# Substitutions in a nanobody against a Phytophthora DUF6818 protein

The target was a DUF6818 domain-containing protein from Phytophthora, possibly a single domain of it.

Target sequence: MARERGWSAPETLYMLGPVKQILPFGSNQWNAVQLQYNTGLPNGFSTRDAESIKRKFYALKNTRKPTGDPS

Starting nanobody, numbered sequentially along the chain: QVQLQESGGGLVQAGGSLRLSCAASGRDFNLYLMGWFRQAPGKEREFVTAINWSSGITNYADSVKGRFTISRDNAKNTAYLQMNSLKPEDTAVYYCAGINYRSGSSGRYSNYWGQGTQVTVSS

The two are predicted to dock like this:
Amino acid sequence: MARERGWSAPETLYMLGPVKQILPFGSNQWNAVQLQYNTGLPNGFSTRDAESIKRKFYALKNTRKPTGDPS
Amino acid sequence: QVQLQESGGGLVQAGGSLRLSCAASGRDFNLYLMGWFRQAPGKEREFVTAINWSSGITNYADSVKGRFTISRDNAKNTAYLQMNSLKPEDTAVYYCAGINYRSGSSGRYSNYWGQGTQVTVSS
Repeated sequence: MARERGWSAPETLYMLGPVKQILPFGSNQWNAVQLQYNTGLPNGFSTRDAESIKRKFYALKNTRKPTGDPS
Repeated sequence: QVQLQESGGGLVQAGGSLRLSCAASGRDFNLYLMGWFRQAPGKEREFVTAINWSSGITNYADSVKGRFTISRDNAKNTAYLQMNSLKPEDTAVYYCAGINYRSGSSGRYSNYWGQGTQVTVSS
């Protein structure tokens, strides 16, 4: 059982830049997104691991429906 | 196209120090960031530290703050990781990573990875 920190709106918006600039499609590329994310952190933001960034990005891609249908 | 070459890994006693190097070479590269990841057996690869190549701005994982220092030599296209006060928990394969600014009309930042260097900290 893992405790995962939530994502604030500013953190989420900041994360989208590295994702768009790298366009990750494999684990090495998600680690590259992590590298860029963690290097340029705004004051008050904490580092994130690649898997957390990846999960948040795909959660955003899949949240068009308010009811949370997973398909 | 960029190649990254790590060096400086090895076996060291707890409390000791070690310095890793990562030299970037190749043609038509424009470095944006360089940094280090590490991976212990059975664990996921984790961020250690990075440096913005032009500005020198750095960041560190909480687990290494105060013990590890990243630096760069722009003339040699080389990043260094000084590791002090080493602990058995620092044992891992350390990977250098780099990101180049996009060139031309591609629109994407390139990323590159070294082959890894083993660091083993004995108690």

All structures and binding effects described here were predicted by computation, not measured.

## 1. Tyr109Leu

The binder's Tyr109, in CDR3, lay against target Gln21 and Gln36 and formed a backbone-to-backbone hydrogen bond with Gln21. In the Tyr109Leu mutant, binding was predicted to be stronger than in the starting design, making it the baseline. Leucine gave up Gln36 but kept both interactions with Gln21, and binder Gly107 gained a backbone hydrogen bond to Gln21. The smaller side chain may have let the loop settle closer.

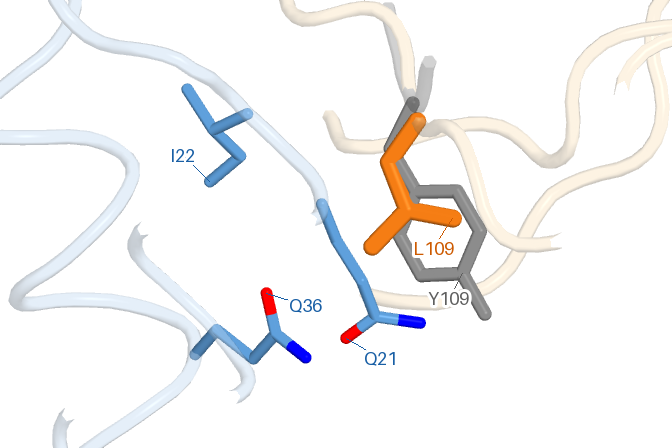
Tyr109Leu beside target Gln21, Ile22 and Gln36, with the old side chain gray, the new one orange and target residues blue. In every panel, a dashed line is a polar contact in that particular model; the text counts only contacts that most of the models share.

## 2. Tyr32Phe/Leu109Gly

Binder Tyr32, in CDR1, rested on target Gln36, while Leu109 held target Gln21. Our calculations indicated that Tyr32Phe/Leu109Gly strongly disfavored complex formation. No reliable pose emerged. Losing the hydroxyl, losing the leucine side chain, or both could have been responsible.

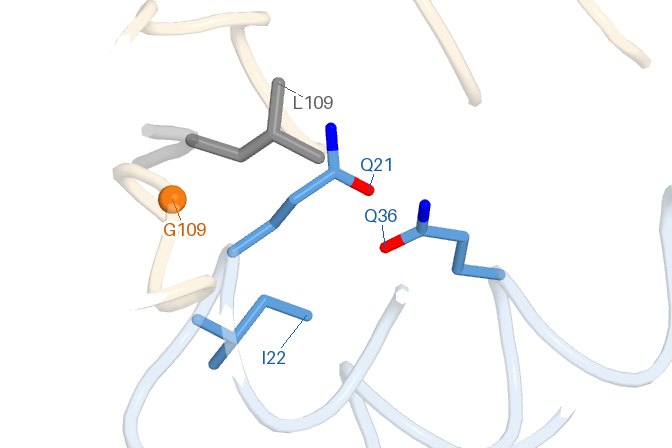
Leu109Gly laid onto the baseline pose, near target Gln21, Ile22 and Gln36.

## 3. Asn52Tyr

Binder Asn52, in CDR2, only grazed target Thr39. The Asn52Tyr mutant was expected to bind far less avidly than the baseline. Tyrosine made fuller contact, meeting target Thr39 and Gly40, but its bulk may have strained the fit nearby.

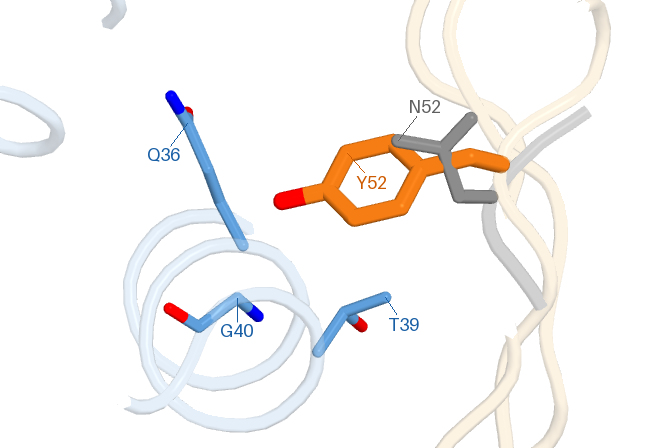
Asn52Tyr with target Gln36, Thr39 and Gly40.

## 4. Leu33Ala/Ile51His

Binder Leu33, in CDR1, contacted target Gln36 and Thr39, while Ile51, in CDR2, brushed Thr39. Predicted binding was severely impaired in Leu33Ala/Ile51His. The complex could not be modelled with confidence. Alanine may have left a gap, or histidine may have disturbed CDR2, but neither was tested alone.

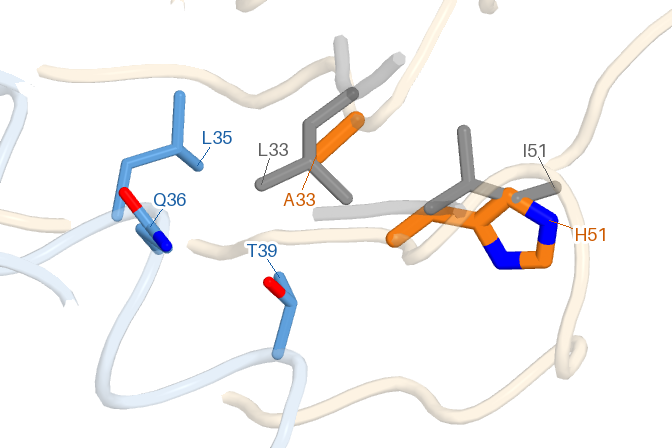
Leu33Ala/Ile51His with target Leu35, Gln36 and Thr39.

## 5. Leu109Ala

Binder Leu109 met target Gln21 through both packing and a backbone hydrogen bond. Modelled engagement of the target waned sharply with Leu109Ala. No dependable pose was found. Alanine can make the same backbone bond, so the position probably also needed a substantial side chain.

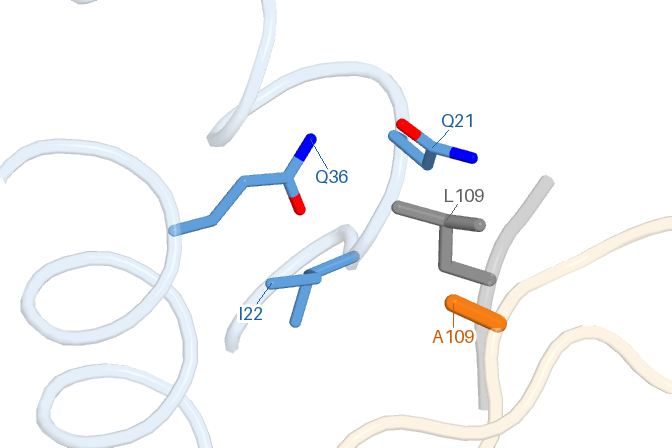
Leu109Ala with target Gln21, Ile22 and Gln36.

## 6. Arg108Asn

In the baseline, the binder's CDR3 residue Arg108 hydrogen-bonded to the backbone of target Gln21 and lay against Gln21 and Leu23. The predicted outcome for Arg108Asn was a large loss of affinity. Its placement on the target was uncertain. Asparagine can donate hydrogen bonds but probably lacked arginine's reach.

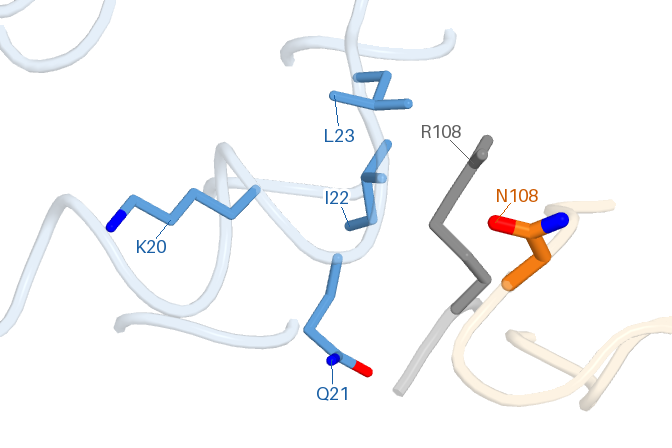
Arg108Asn with target Lys20, Gln21, Ile22 and Leu23.

## 7. Gly107Leu

Binder Gly107, in CDR3, made a backbone hydrogen bond to target Gln21. In the Gly107Leu mutant, predicted binding was about as strong as in the baseline, which was retained. Leucine only skimmed Gln21 and the hydrogen bond disappeared, suggesting that this bond was dispensable.

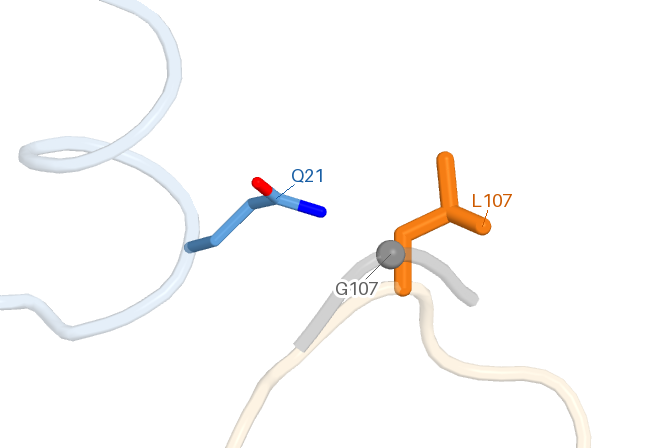
Gly107Leu beside target Gln21.

## 8. Tyr32Leu

Binder Tyr32 set its ring against target Gln36. Calculations indicated that Tyr32Leu heavily disfavored complex formation. The mutant had no convincing pose. Tyrosine's flat, hydroxyl-tipped ring may have suited the glutamine in a way that branched, nonpolar leucine could not.

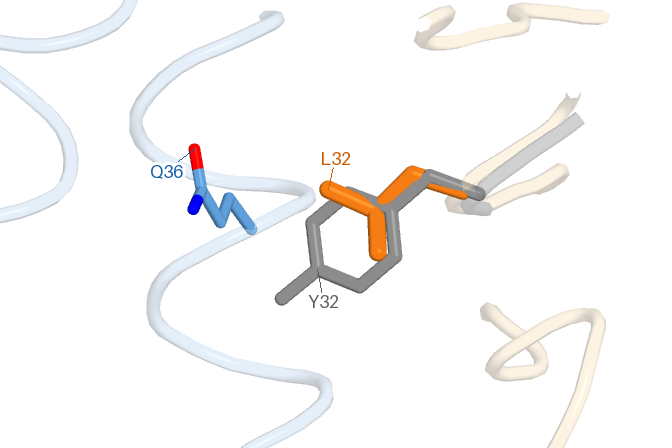
Tyr32Leu beside target Gln36.

## 9. Arg108Ser

Binder Arg108 spanned target Gln21 and Leu23 and bonded to the Gln21 backbone. The Arg108Ser mutant was predicted to bind much less avidly than the baseline. Serine kept only a faint contact with Gln21, and binder Gly107 lost its hydrogen bond too. Like asparagine, serine was probably too short to anchor the loop.

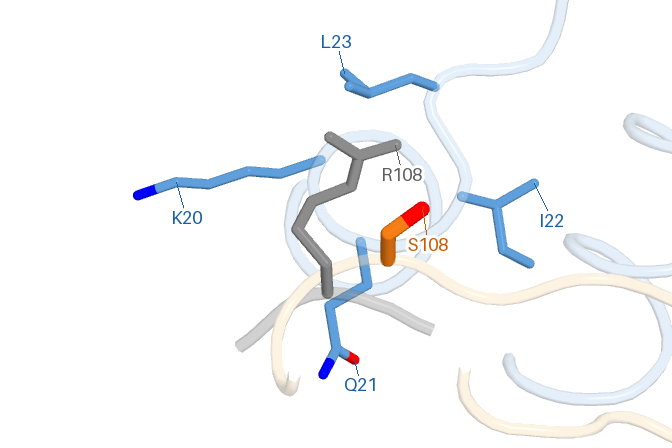
Arg108Ser with target Lys20, Gln21, Ile22 and Leu23.

## 10. Ile57Thr/Asn111Asp

Binder Ile57, in CDR2, lightly touched target Thr39, and Asn111, in CDR3, rested on target Ala32. Computed binding improved with Ile57Thr/Asn111Asp, which became the baseline. Thr57 remained marginal, while Asp111 kept Ala32 and added packing and a hydrogen bond with target Gln29. A carboxylate is a good acceptor for a glutamine amide, which could explain the gain, but the substitutions were never separated.

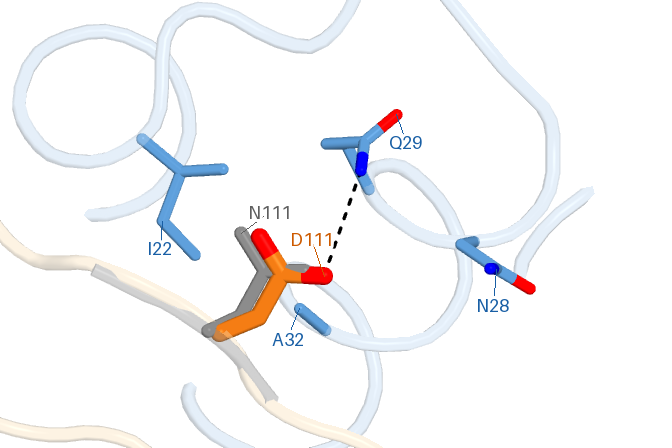
Asn111Asp with target Ile22, Asn28, Gln29 and Ala32.

## 11. Ser106Gly

Binder Ser106, in CDR3, had no lasting contact with the target. Predicted engagement waned with Ser106Gly. Glycine made no steady contact either, so contacts did not explain the result; added loop flexibility was one possibility.

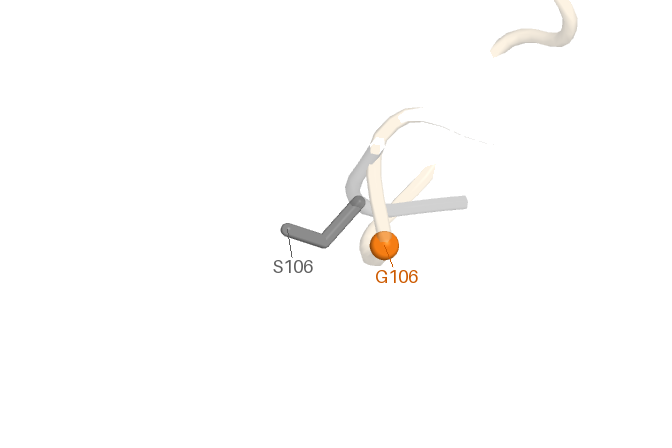
Ser106Gly, with no target residue near enough to draw.

## 12. Ile99Trp

Binder Ile99, in CDR3, sat against Ala32 and Leu35 on a target helix. For Ile99Trp, the prediction was a steep loss of affinity. No trustworthy pose resulted. Tryptophan is also hydrophobic, but was probably too large for this spot.

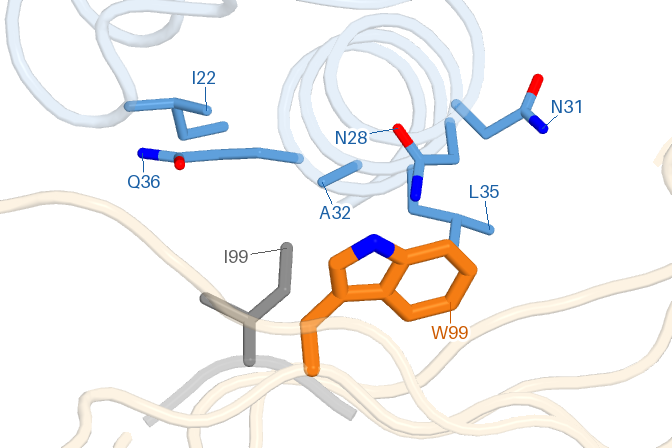
Ile99Trp among target residues including Asn31, Ala32, Leu35 and Gln36.

## 13. Tyr32Trp

Binder Tyr32 leaned on target Gln36. In the Tyr32Trp mutant, modelled binding was far weaker than in the baseline. Tryptophan still met Gln36, but binder Arg108 lost its packing against target Gln21. An aromatic ring alone seemed insufficient, and the larger one may have shifted CDR3.

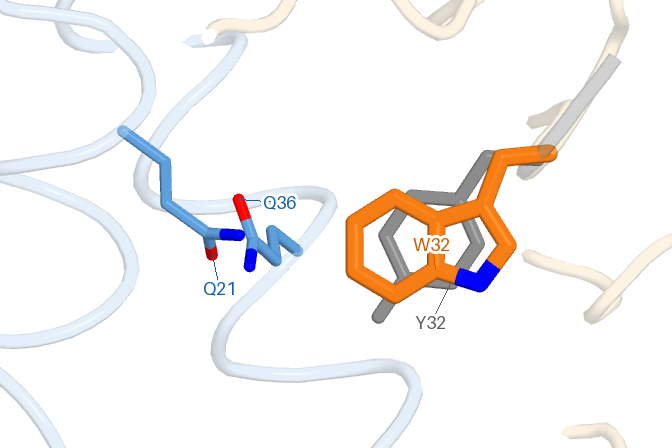
Tyr32Trp with target Gln21 and Gln36.

## 14. Arg108Lys/Leu109Tyr

Binder Arg108 and Leu109 both gripped target Gln21, with Arg108 also reaching Leu23. Our calculations showed Arg108Lys/Leu109Tyr to be highly unfavorable for complex formation. Tyr109 kept its backbone bond and regained target Gln36, but Lys108 only brushed Gln21 and Leu23, and both it and binder Gly107 lacked hydrogen bonds to Gln21. Lysine may have been a poor substitute despite its charge, although this mutant also undid the favorable Tyr109Leu.

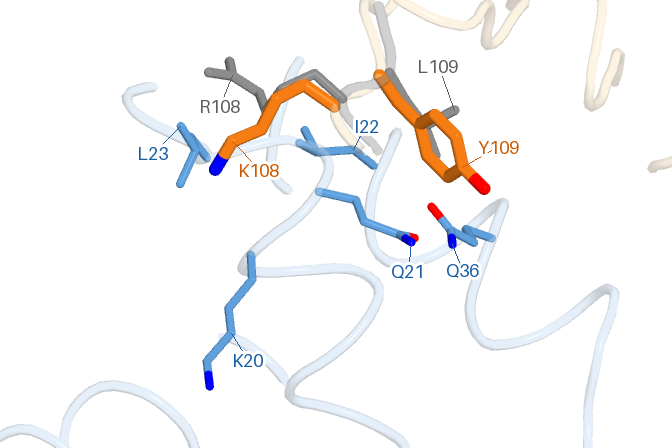
Arg108Lys/Leu109Tyr with target Lys20, Gln21, Ile22, Leu23 and Gln36.

## 15. Asn52Arg

Binder Asn52 lay at the fringe of target Thr39. The Asn52Arg mutant was expected to bind less avidly than the baseline. Arginine also just grazed Thr39, while binder Phe37 gained contact with target Gln34. These contacts did not account for the decline, though arginine, like tyrosine, may have been too bulky here.

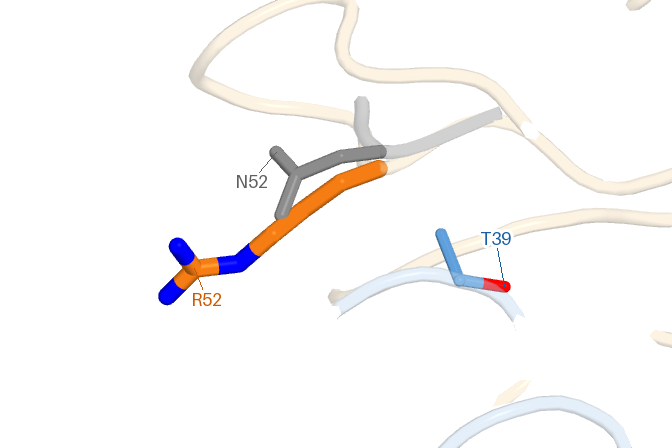
Asn52Arg beside target Thr39.

## 16. Ile99Glu

Binder Ile99 covered the nonpolar target residues Ala32 and Leu35. Predicted binding was greatly impaired by Ile99Glu. The model gave no firm placement. Burying a carboxylate there would be costly, and together with the tryptophan result this suggested a need for a compact hydrophobic residue.

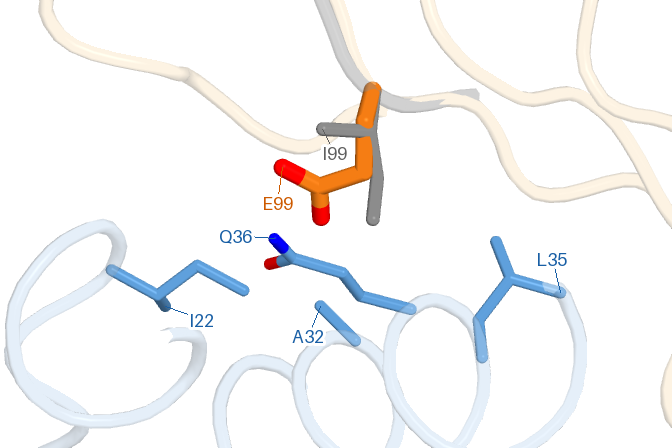
Ile99Glu laid onto the baseline pose, near target Ile22, Ala32, Leu35 and Gln36.

## 17. Arg108Asp

Binder Arg108 lay along target Gln21 and Leu23, hydrogen-bonding to the Gln21 backbone. Computed engagement fell away sharply with Arg108Asp. No credible pose was obtained. Aspartate is short and cannot donate a side-chain hydrogen bond, so it probably replaced neither of arginine's roles.

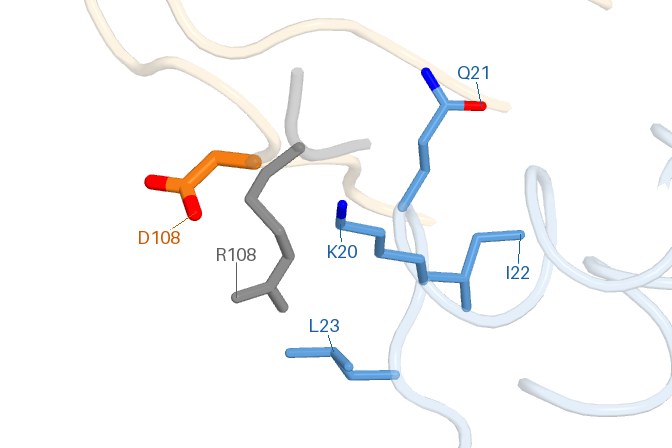
Arg108Asp laid onto the baseline pose, near target Lys20, Gln21, Ile22 and Leu23.

## 18. Asn59Gln

Binder Asn59, in CDR2, contacted target Asn38 and hydrogen-bonded to its backbone. The predicted outcome for Asn59Gln was a gain of affinity, and the substitution was kept. Glutamine preserved both interactions and also reached target Thr47. Its extra methylene probably extended the contact without sacrificing the amide's hydrogen bond.

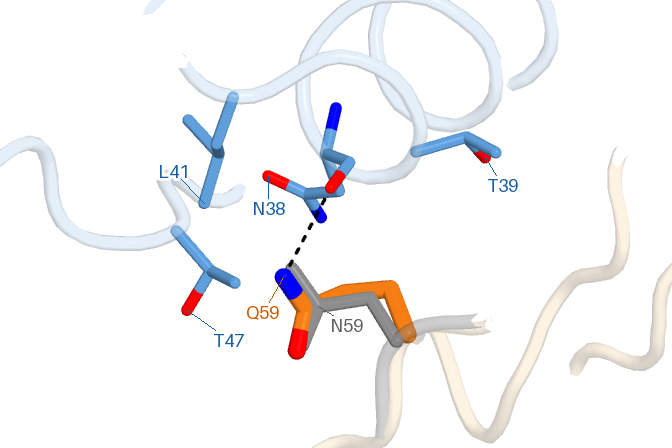
Asn59Gln with target Asn38, Thr39, Leu41 and Thr47.

## What this target wants from a binder

The best design carried Ile57Thr/Asn59Gln/Tyr109Leu/Asn111Asp. It was predicted to bind far better than the starting nanobody, with moderate confidence in the modelled interface.

Final sequence: QVQLQESGGGLVQAGGSLRLSCAASGRDFNLYLMGWFRQAPGKEREFVTAINWSSGTTQYADSVKGRFTISRDNAKNTAYLQMNSLKPEDTAVYYCAGINYRSGSSGRLSDYWGQGTQVTVSS

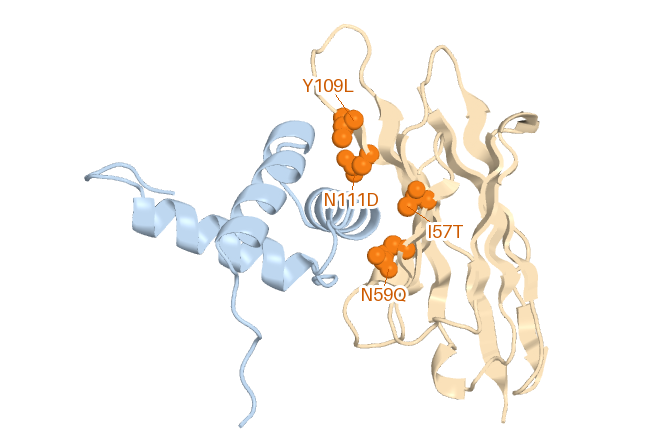
The final complex, with the target pale blue, the binder pale orange and the side chains that differ from the start as orange spheres.

The predictions favored a hydrophobic cover for the target helix around Leu35, supplied by binder Leu33, Phe37, Phe47, Ala50 and Ile99, with binder Trp113 against target Asn28 and Asn31. Of these, only position 99 was varied alone, and it preferred isoleucine to a bulky or charged residue.

Around target Gln21 and Leu23, the predictions favored arginine at binder position 108, for its reach and hydrogen bonding, and a medium-sized hydrophobe, leucine, at 109. Tyrosine remained the choice at binder position 32, facing target Gln36. Toward the edges, they favored glutamine at binder position 59, bridging target Asn38 and Thr47, and aspartate at 111 beside target Gln29, the latter supported only in combination with Thr57.

The predictions argued against short side chains at binder positions 108 and 109, leucine or tryptophan at 32, large residues at 52, and glycine at 106.